# A nanobody against the chaperone psmG1

A phenylalanine, flanked by glutamates along a helix, marks this site on proteasome assembly chaperone 1 (psmG1) from *Dictyostelium discoideum*. Every structure and outcome here reflects a computed view of the interface, not a laboratory measurement.

Target: MFGFEIQPVRSRNWEIEEEEDQEVVSVEIPKPSISFVNDNYKLEFNNNNDTPFNIIVSTNGSPSIFVKGCFESNQFDEIADISYSDIKPLKTTNTNTVLNNKCTVYRHKIEKSMIFITVQYDLPSERCFGFTELVLNTFKNVSQVLVLDKILNTHYLSQNYTHPIPPFTRAIFNSLFKNDYSLTPLESSNIIENLSASFLTICQVKYIPACSILNLYESHLNIESVQSFTPIVKSIYPQLFNNSSLKQEDITSQFKLMINALNKRNDKGMYM

Starting nanobody: QVQLQESGGGLVQPGGSLRLSCAASEFTFSYYWMSWVRQAPGEGREWVSTINSDSGSTYYADSVKGRFTIARDNVKNTLYLLMDSLKSDDTAVYYCARYEKGGWPLDYWGQGTQVTVSS

Modelled complex:
């Protein structure tokens, strides 16, 4: 049983061949592209920076809700968009909603080594390597990657059959990441997937320290799941929390708004 | 069931060359990133090299960079490791391995092929 490559190939009708047809014989994995908001950013990232970047990647759902609600938009520049030709952005009633189907790259205005990538579309597992390669080829000098991700509670395998009460977090990190933050490691029986897996893999082969923080959540997202990221991110990057004018009530209100929108979409029968 | 079969190992003098092959079957080879991993006697497994699904990117451990070349032929479903300027420290069993879809971990391994570098 062999894989198939796309053969643009002469004279075949894929529907009738015993070999998989073009749609099934070789399905090219769509590749992402990055569009900078201006050429100055593109030029800047092609030059080596004496201070390497720290990248925080947040996946769709609670991780991106955390990032978008916890930090003031005026602290960050939107610098790029990462897109696929087959994933169309969605219009929303509020520009700060989680249901936009976009991946936006932000740079902190003061801590200019800090890059945020909010991935607000779901990526199939086969696209995760290509996405990760694009990111790590774009930002050539990276000191550390933090992935904020999630795992459905029903897929979690606890040690000794005891179940902590959600929400809680677990960490998995490559051999280069120093756990000076008292992070609780993910139990060895668990399988990680998607962007957490691809970033850990590619960071390992590129000699970049990388850690994934997995929020264990139930099918109906609650605010405690989103809030579980706060102490961890503050421990790793305390500078991100300096000089914020946001009150905790405002952050909580933003979280609730975004959680309600996500839970409403999920109640329509869409799996995550 | 996924199958990976390595071949091409052997005894070679320092400074010599070898080409390892890994025949892949029972999965769509061109969808997966592939890796070579080695294990010297009495030691843990050491990552050697990784290639992405379409040969667009290759990655090497510092210990082999410039001496080894990873390649793949998606028509023949075969992974290669071209090893030049071999040293005694390269003596190991070499495994062909597949990354799980989406990345980590390496989910299927071959049986390995022995490479011995001695004078």
């Amino acid at each position: 049983m062999f894989g198939f490559e796309i053969q643009p190939v002469r004279s075949r009708n894929w529907e009738i061949e015993e070999e998989e047809d073009q749609e099934v014989v070789s399905v090219e994995i769509p590749k992402p592209s990055i569009s900078f908001v201006n050429d100055n950013y593109k030029l800047e990232f092609n030059n080596n920076n004496d201070t390497p970047f720290n990248i925080i990647v947040s996946t769709n759902g609670s991780p991106s809700i955390f990032v978008k609600g916890c930090f003031e938009s005026n602290q960050f520049d939107e610098i790029a968009d990462i897109s696929y030709s087959d994933i169309k952005p969605l219009k929303t009633t509020n520009t700060n909603t989680v249901l936009n189907n976009k991946c936006t790259v932000y740079r902190h205005k003061i801590e200019k080594s800090m890059i945020f990538i909010t991935v607000q579309y779901d990526l199939p597992s086969e696209r995760c390597f290509g996405f990760t390669e694009l990111v790590l080829n774009t930002f050539k000098n990276v000191s550390q990657v933090l992935v904020l991700d999630k795992i459905l509670n029903t897929h979690y395998l606890s040690q000794n059959y005891t179940h902590p009460i959600p929400p809680f977090t677990r960490a998995i990190f490559n051999s280069l990441f120093k756990n000076d933050y008292s992070l609780t490691p993910l139990e060895s029986s668990n399988i990680i997937e998607n962007l957490s897996a691809s970033f850990l893999t590619i960071c390992q082969v590129k000699y970049i320290p990388a850690c994934s923080i997995l929020n264990l959540y139930e099918s109906h997202l609650n605010i405690e799941s989103v809030q579980s990221f706060t102490p961890i991110v503050k421990s790793i990057y305390p500078q991100l929390f300096n000089n914020s004018s946001l009150k905790q009530e405002d952050i909580t209100s933003q979280f609730k708004l975004m959680i309600n929108a996500l839970n409403k979409r999920n109640d329509k029968g869409m799996y995550m | 069931q996924v199958q990976l079969q390595e071949s091409g190992g052997g005894l070679v003098q320092p400074g010599g060359s070898l080409r390892l092959s890994c025949a892949a079957s029972e999965f769509t080879f061109s969808y997966y990133w592939m890796s070579w991993v080695r294990q010297a006697p009495g030691e843990g497994r050491e990552w050697v090299s990784t290639i992405n699904s379409d040969s667009g990117s290759t990655y090497y451990a510092d210990s082999v960079k410039g001496r080894f070349t990873i390649a793949r032929d998606n028509v023949k479903n075969t992974l290669y490791l071209l090893m030049d300027s071999l040293k005694s420290d390269d003596t190991a069993v070499y495994y062909c391995a597949r990354y799980e879809k989406g990345g980590w971990p390496l989910d299927y391994w071959g049986q390995g092929t022995q490479v011995t570098v001695s004078s």

Numbering is sequential along each chain rather than by an antibody scheme. Each step mutates the parent sequence, the best nanobody so far.

## The CDR2 edge

How does Asp54Trp change binding to the target?

It sharply erodes predicted binding. The nanobody's Asp54 forms a salt bridge with target Lys31, whereas the tryptophan variant has no reliable placement. Lost charge pairing, added bulk or both may be responsible. Asp54 stays.

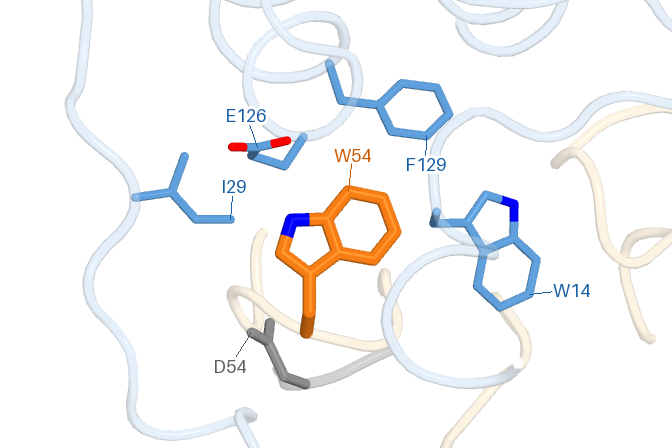
Asp54Trp is overlaid with the old side chain in gray, the new in orange, and target Trp14, Ile29, Glu126 and Phe129 in blue. Each close-up shows one of several predicted models, with close polar atoms joined by dashes; the discussion ignores those that don't recur across predictions.

Would Tyr59Glu make a stronger or a weaker candidate?

Much weaker, the prediction suggests. Tyr59 hydrogen-bonds to target Glu133 and rests against Val205 and Lys206; with glutamate, no dependable complex emerges. The mutation removes a ring and probably brings like charges together, so tyrosine remains.

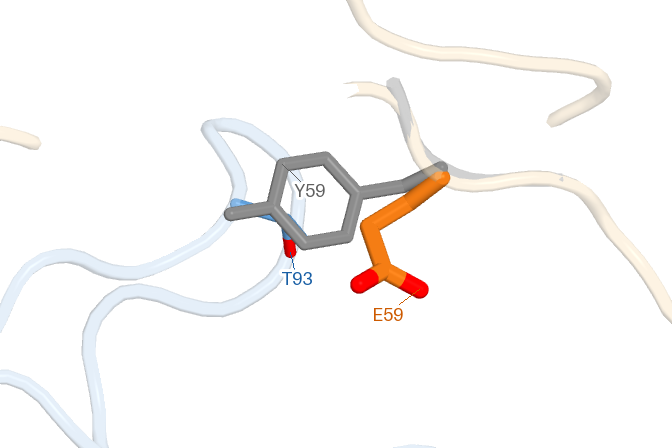
Tyr59Glu is shown in overlay with target Thr93.

## CDR3 and its base

Does Gly102Ser improve binding, or is it a liability?

It improves predicted binding and enters the parent sequence. Serine keeps glycine's backbone hydrogen bond with target Ser198, adds contact with Ser125 and Asn194, and hydrogen-bonds to the Asn194 backbone. A small polar side chain seems to suit this polar spot. The nanobody shifts, and its Tyr59 loses the hydrogen bond to target Glu133, suggesting that this bond is dispensable.

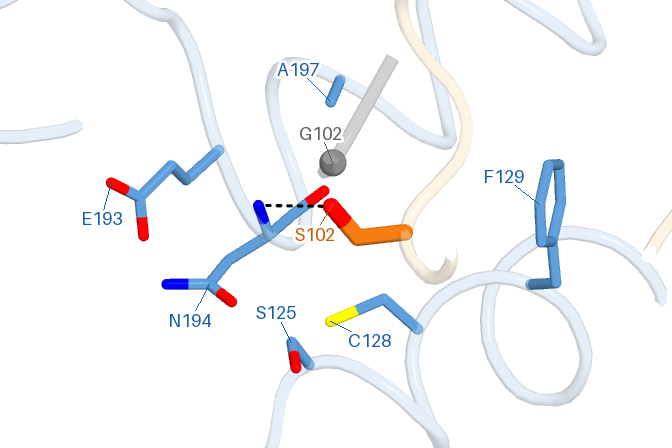
Gly102Ser appears among target Ser125, Phe129, Asn194 and Ala197.

Is Arg98Leu with Tyr108Asn an upgrade over the parent sequence?

No, it is a large predicted downgrade and is discarded. Neither original residue consistently touches the target, yet the variant cannot be placed with confidence. Contacts do not explain this; these residues may support CDR3 from its base.

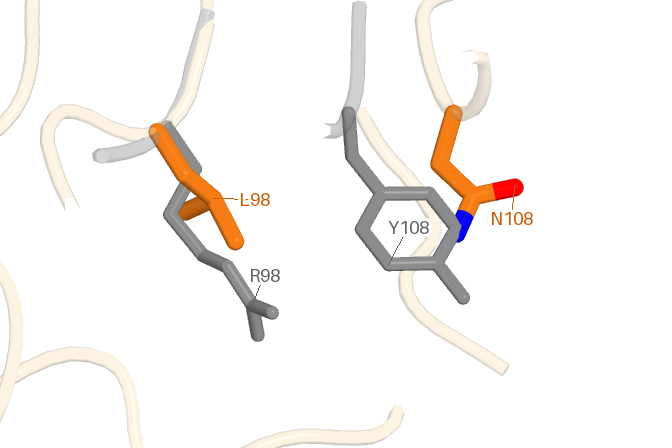
Arg98Leu and Tyr108Asn are shown in overlay, with no target residue near enough to draw.

Would one anticipate Lys101Asp to bind less well than the parent sequence?

Yes, far weaker binding is expected. Lys101 only grazes target Ser125, Glu126 and Phe129, but aspartate leaves the binding mode uncertain. A negative charge near Glu126 is plausibly repelled. Lysine is retained.

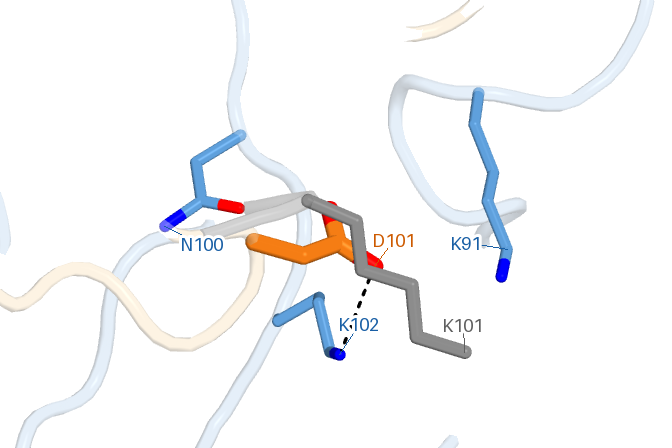
Lys101Asp is shown in overlay with target Lys91, Asn100 and Lys102.

What do Leu106Asp and Asp107Gln together do to binding?

They greatly erode modelled binding and are dropped. Neither parent residue has a lasting target contact, and the variant finds no convincing position. Altered CDR3 folding could be the cause, but the contacts offer no explanation.

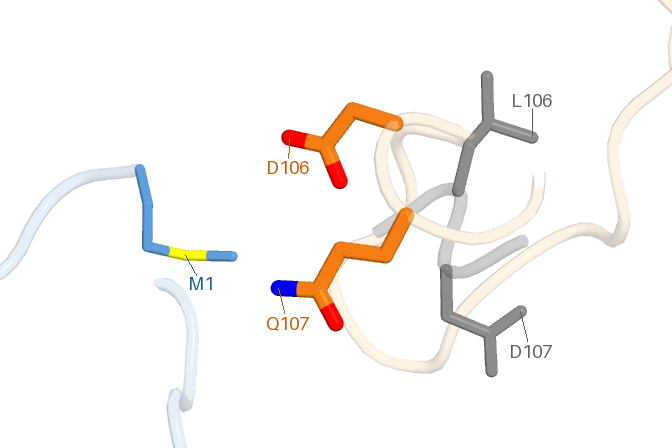
Leu106Asp and Asp107Gln are shown in overlay with target Met1.

## CDR1 and the neighboring loops

Is the variant with Trp33Leu and Tyr108Glu a stronger or a weaker candidate?

Far weaker by prediction, so the parent sequence stands. Trp33, in CDR1, lies against target Phe129, Glu133 and Ile202, while the nanobody's Tyr108 has no steady partner. The variant lacks a trustworthy pose. Leucine may cover this helical surface poorly, though the two mutations cannot be separated.

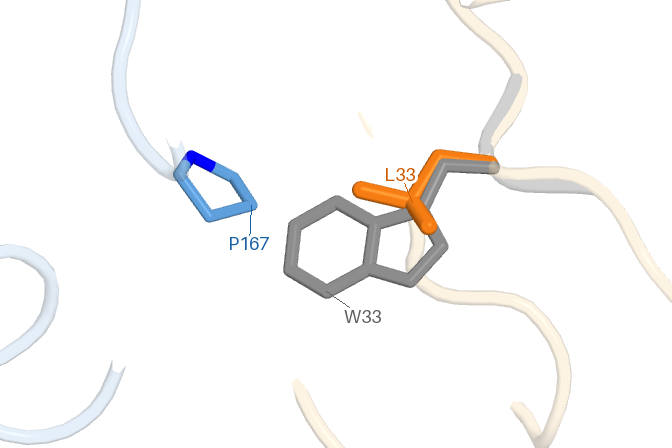
Trp33Leu is shown in overlay with target Pro167.

Do Glu26Gly and Tyr108His help binding, or are they a liability?

They help predicted binding, and both carry forward. The pose shifts, but neither CDR1 position 26 nor CDR3 position 108 holds a steady target contact before or after. Contacts therefore leave the gain unexplained, and neither mutation earns individual credit.

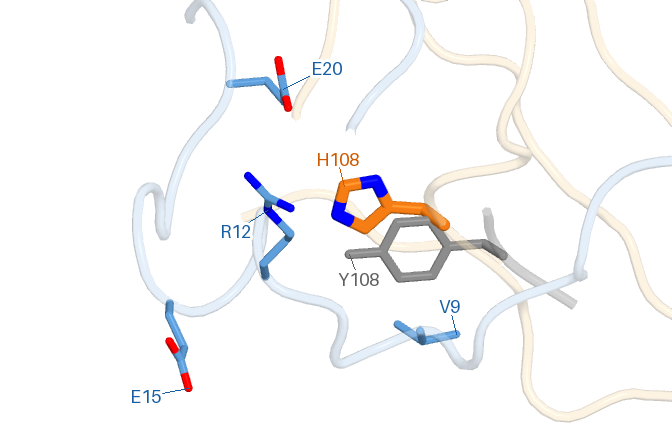
Tyr108His appears with target Val9, Arg12, Glu15 and Glu20.

Is His108Asn an upgrade for binding?

No, it is a steep computed downgrade, and histidine stays. His108 has no persistent target contact, yet this mutation alone leaves the nanobody without a credible placement. Since tyrosine and histidine both support a complex, a ring here may help organize CDR3.

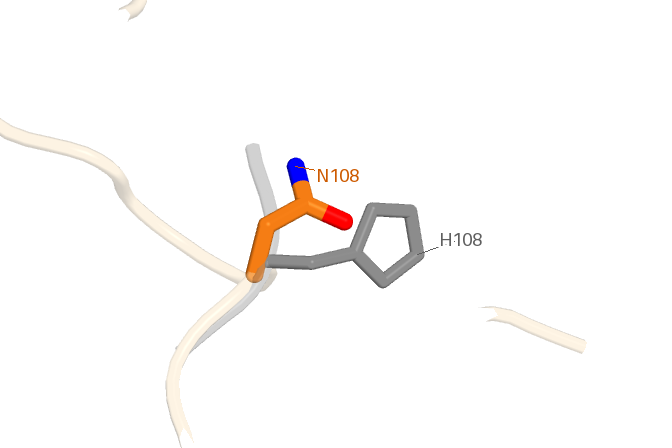
His108Asn is shown in overlay, with no target residue within drawing range.

Should one expect Glu100Asn with Lys101Val to bind less well than the parent sequence?

Yes, much weaker binding is predicted, and neither is kept. In the current parent sequence, CDR3's Glu100 brushes target Phe129, while Lys101 forms a salt bridge with target Asp21 and leans on Ser125 and Glu126. The variant has no well-defined pose. Losing a positive charge among acidic neighbors would fit the Lys101Asp result, although Glu100Asn may contribute.

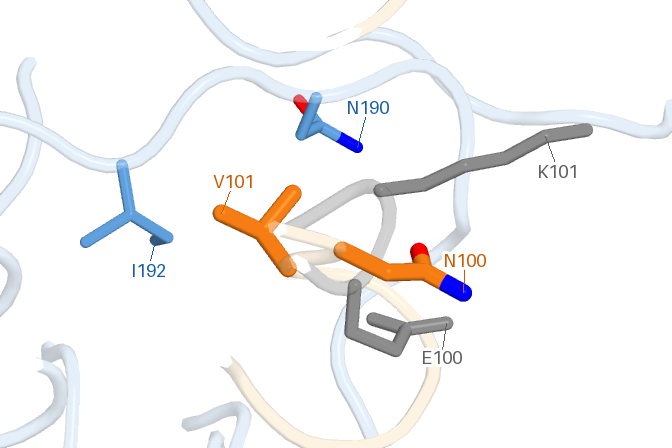
Glu100Asn and Lys101Val are shown in overlay with target Asn190 and Ile192.

How do Tyr31Arg and Glu100Thr change binding?

They greatly boost predicted binding and join the parent sequence. In CDR1, arginine preserves tyrosine's hydrogen bond to the target's Val27 backbone and its contact with Ile29, but no longer nestles against Val27. Thr100, like glutamate, only skims target Phe129. Framework Asp62 gains packing against target Tyr207.

These modest contact changes hardly explain so large a gain. Both mutations make the nanobody more positive, which may suit this acidic site, but neither is tested alone.

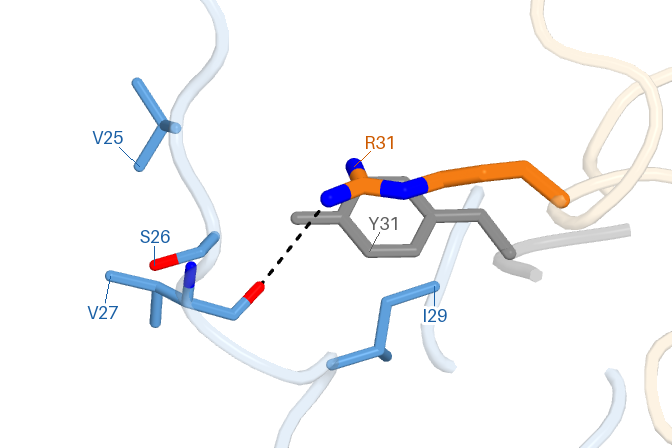
Tyr31Arg appears beside target Val25, Ser26, Val27 and Ile29.

Would Thr28Lys with Gly103Leu give a stronger or a weaker candidate?

A far weaker one, as modelled, so both are set aside. CDR1 position 28 has no stable target contact in either form. In CDR3, Gly103 lightly touches target Phe129, Ala197 and Thr201, whereas leucine meets Ile172 in a different pose. The original arrangement may lack room for leucine, though the lysine's role is unresolved.

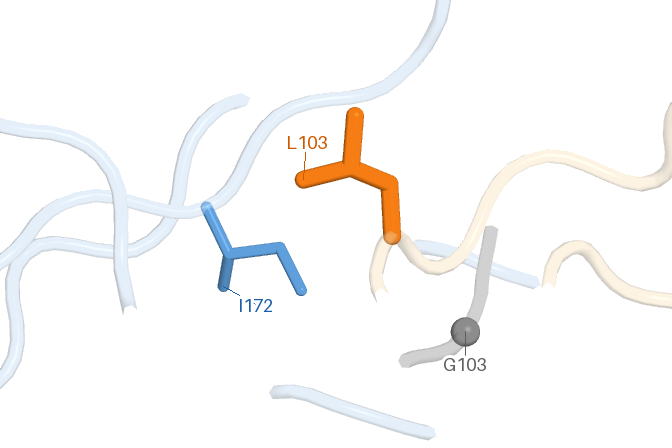
Gly103Leu is shown in overlay with target Ile172.

Are Gly26His and His108Ser an improvement or a liability?

They are a serious predicted liability and are not adopted. Gly26 grazes target Glu19, histidine there grazes Glu20, and position 108 still lacks a steady partner. As the nanobody shifts, its Thr28 hydrogen-bonds to the target's Glu19 backbone, Arg98 meets target Ile16, and Thr100 meets target Ser11. However, its Arg31 and Trp47 lose their respective packing against target Ile29 and Tyr207. Those losses may outweigh the gains, and removing the ring at 108 could also matter.

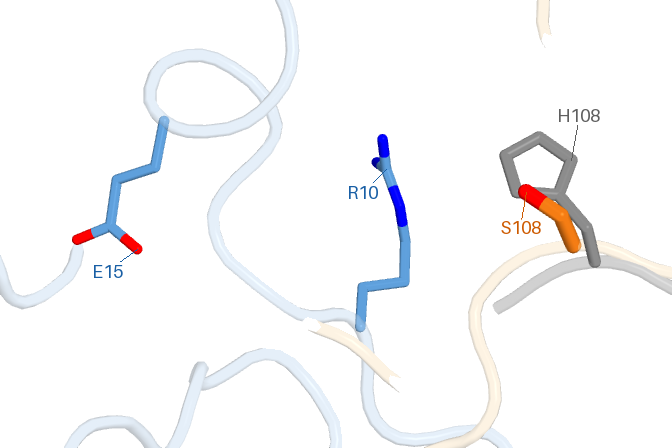
His108Ser appears with target Arg10 and Glu15.

Is Trp33Leu with Thr50Trp an upgrade over the parent sequence?

No, it is a major predicted downgrade, and the parent sequence is kept. Trp33 covers target Phe129, Glu133 and Ile202, and CDR2's Thr50 touches target Val205; the variant cannot be reliably positioned. Both steps containing Trp33Leu fare badly, which suggests the large ring matters, but crowding at position 50 is also possible.

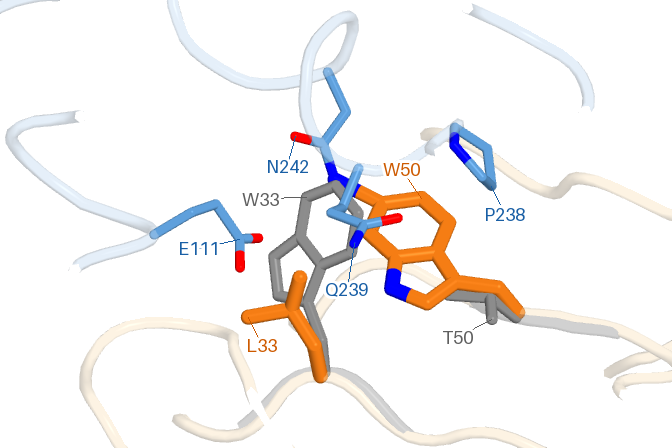
Trp33Leu and Thr50Trp are shown in overlay with target Glu111, Pro238, Gln239 and Asn242.

## The whole interface

The best design carries Glu26Gly, Tyr31Arg, Glu100Thr, Gly102Ser and Tyr108His. It ranks far above the start, with a confidently predicted interface.

Final nanobody: QVQLQESGGGLVQPGGSLRLSCAASGFTFSRYWMSWVRQAPGEGREWVSTINSDSGSTYYADSVKGRFTIARDNVKNTLYLLMDSLKSDDTAVYYCARYTKSGWPLDHWGQGTQVTVSS

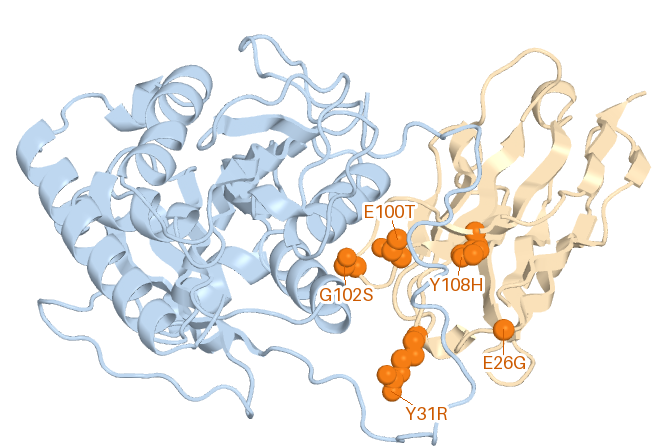
The final complex shows the target in pale blue, the nanobody in pale orange, and side chains differing from the start as orange spheres.

The predictions favor aromatic cover for the target's helices and adjoining loops: nanobody Trp33 and Tyr99 on target Phe129, Trp47 and Tyr59 on target Val205, and Trp104 on target Ile192. Small polar side chains supply hydrogen bonds, from Asn52 and Ser57 to target Glu133 and from Ser102 to the target's Asn194 backbone.

They also favor Arg31 paired with Thr100, Gly26 paired with His108, lysine at 101 near the target's acidic residues, and aspartate over tryptophan at 54. They disfavor acidic side chains at nanobody positions 59 and 101, and asparagine at 108. Less certainly, because the evidence comes from paired mutations, they argue against shrinking Trp33, enlarging Gly103, or disturbing Arg98, Leu106 and Asp107 at the base of CDR3.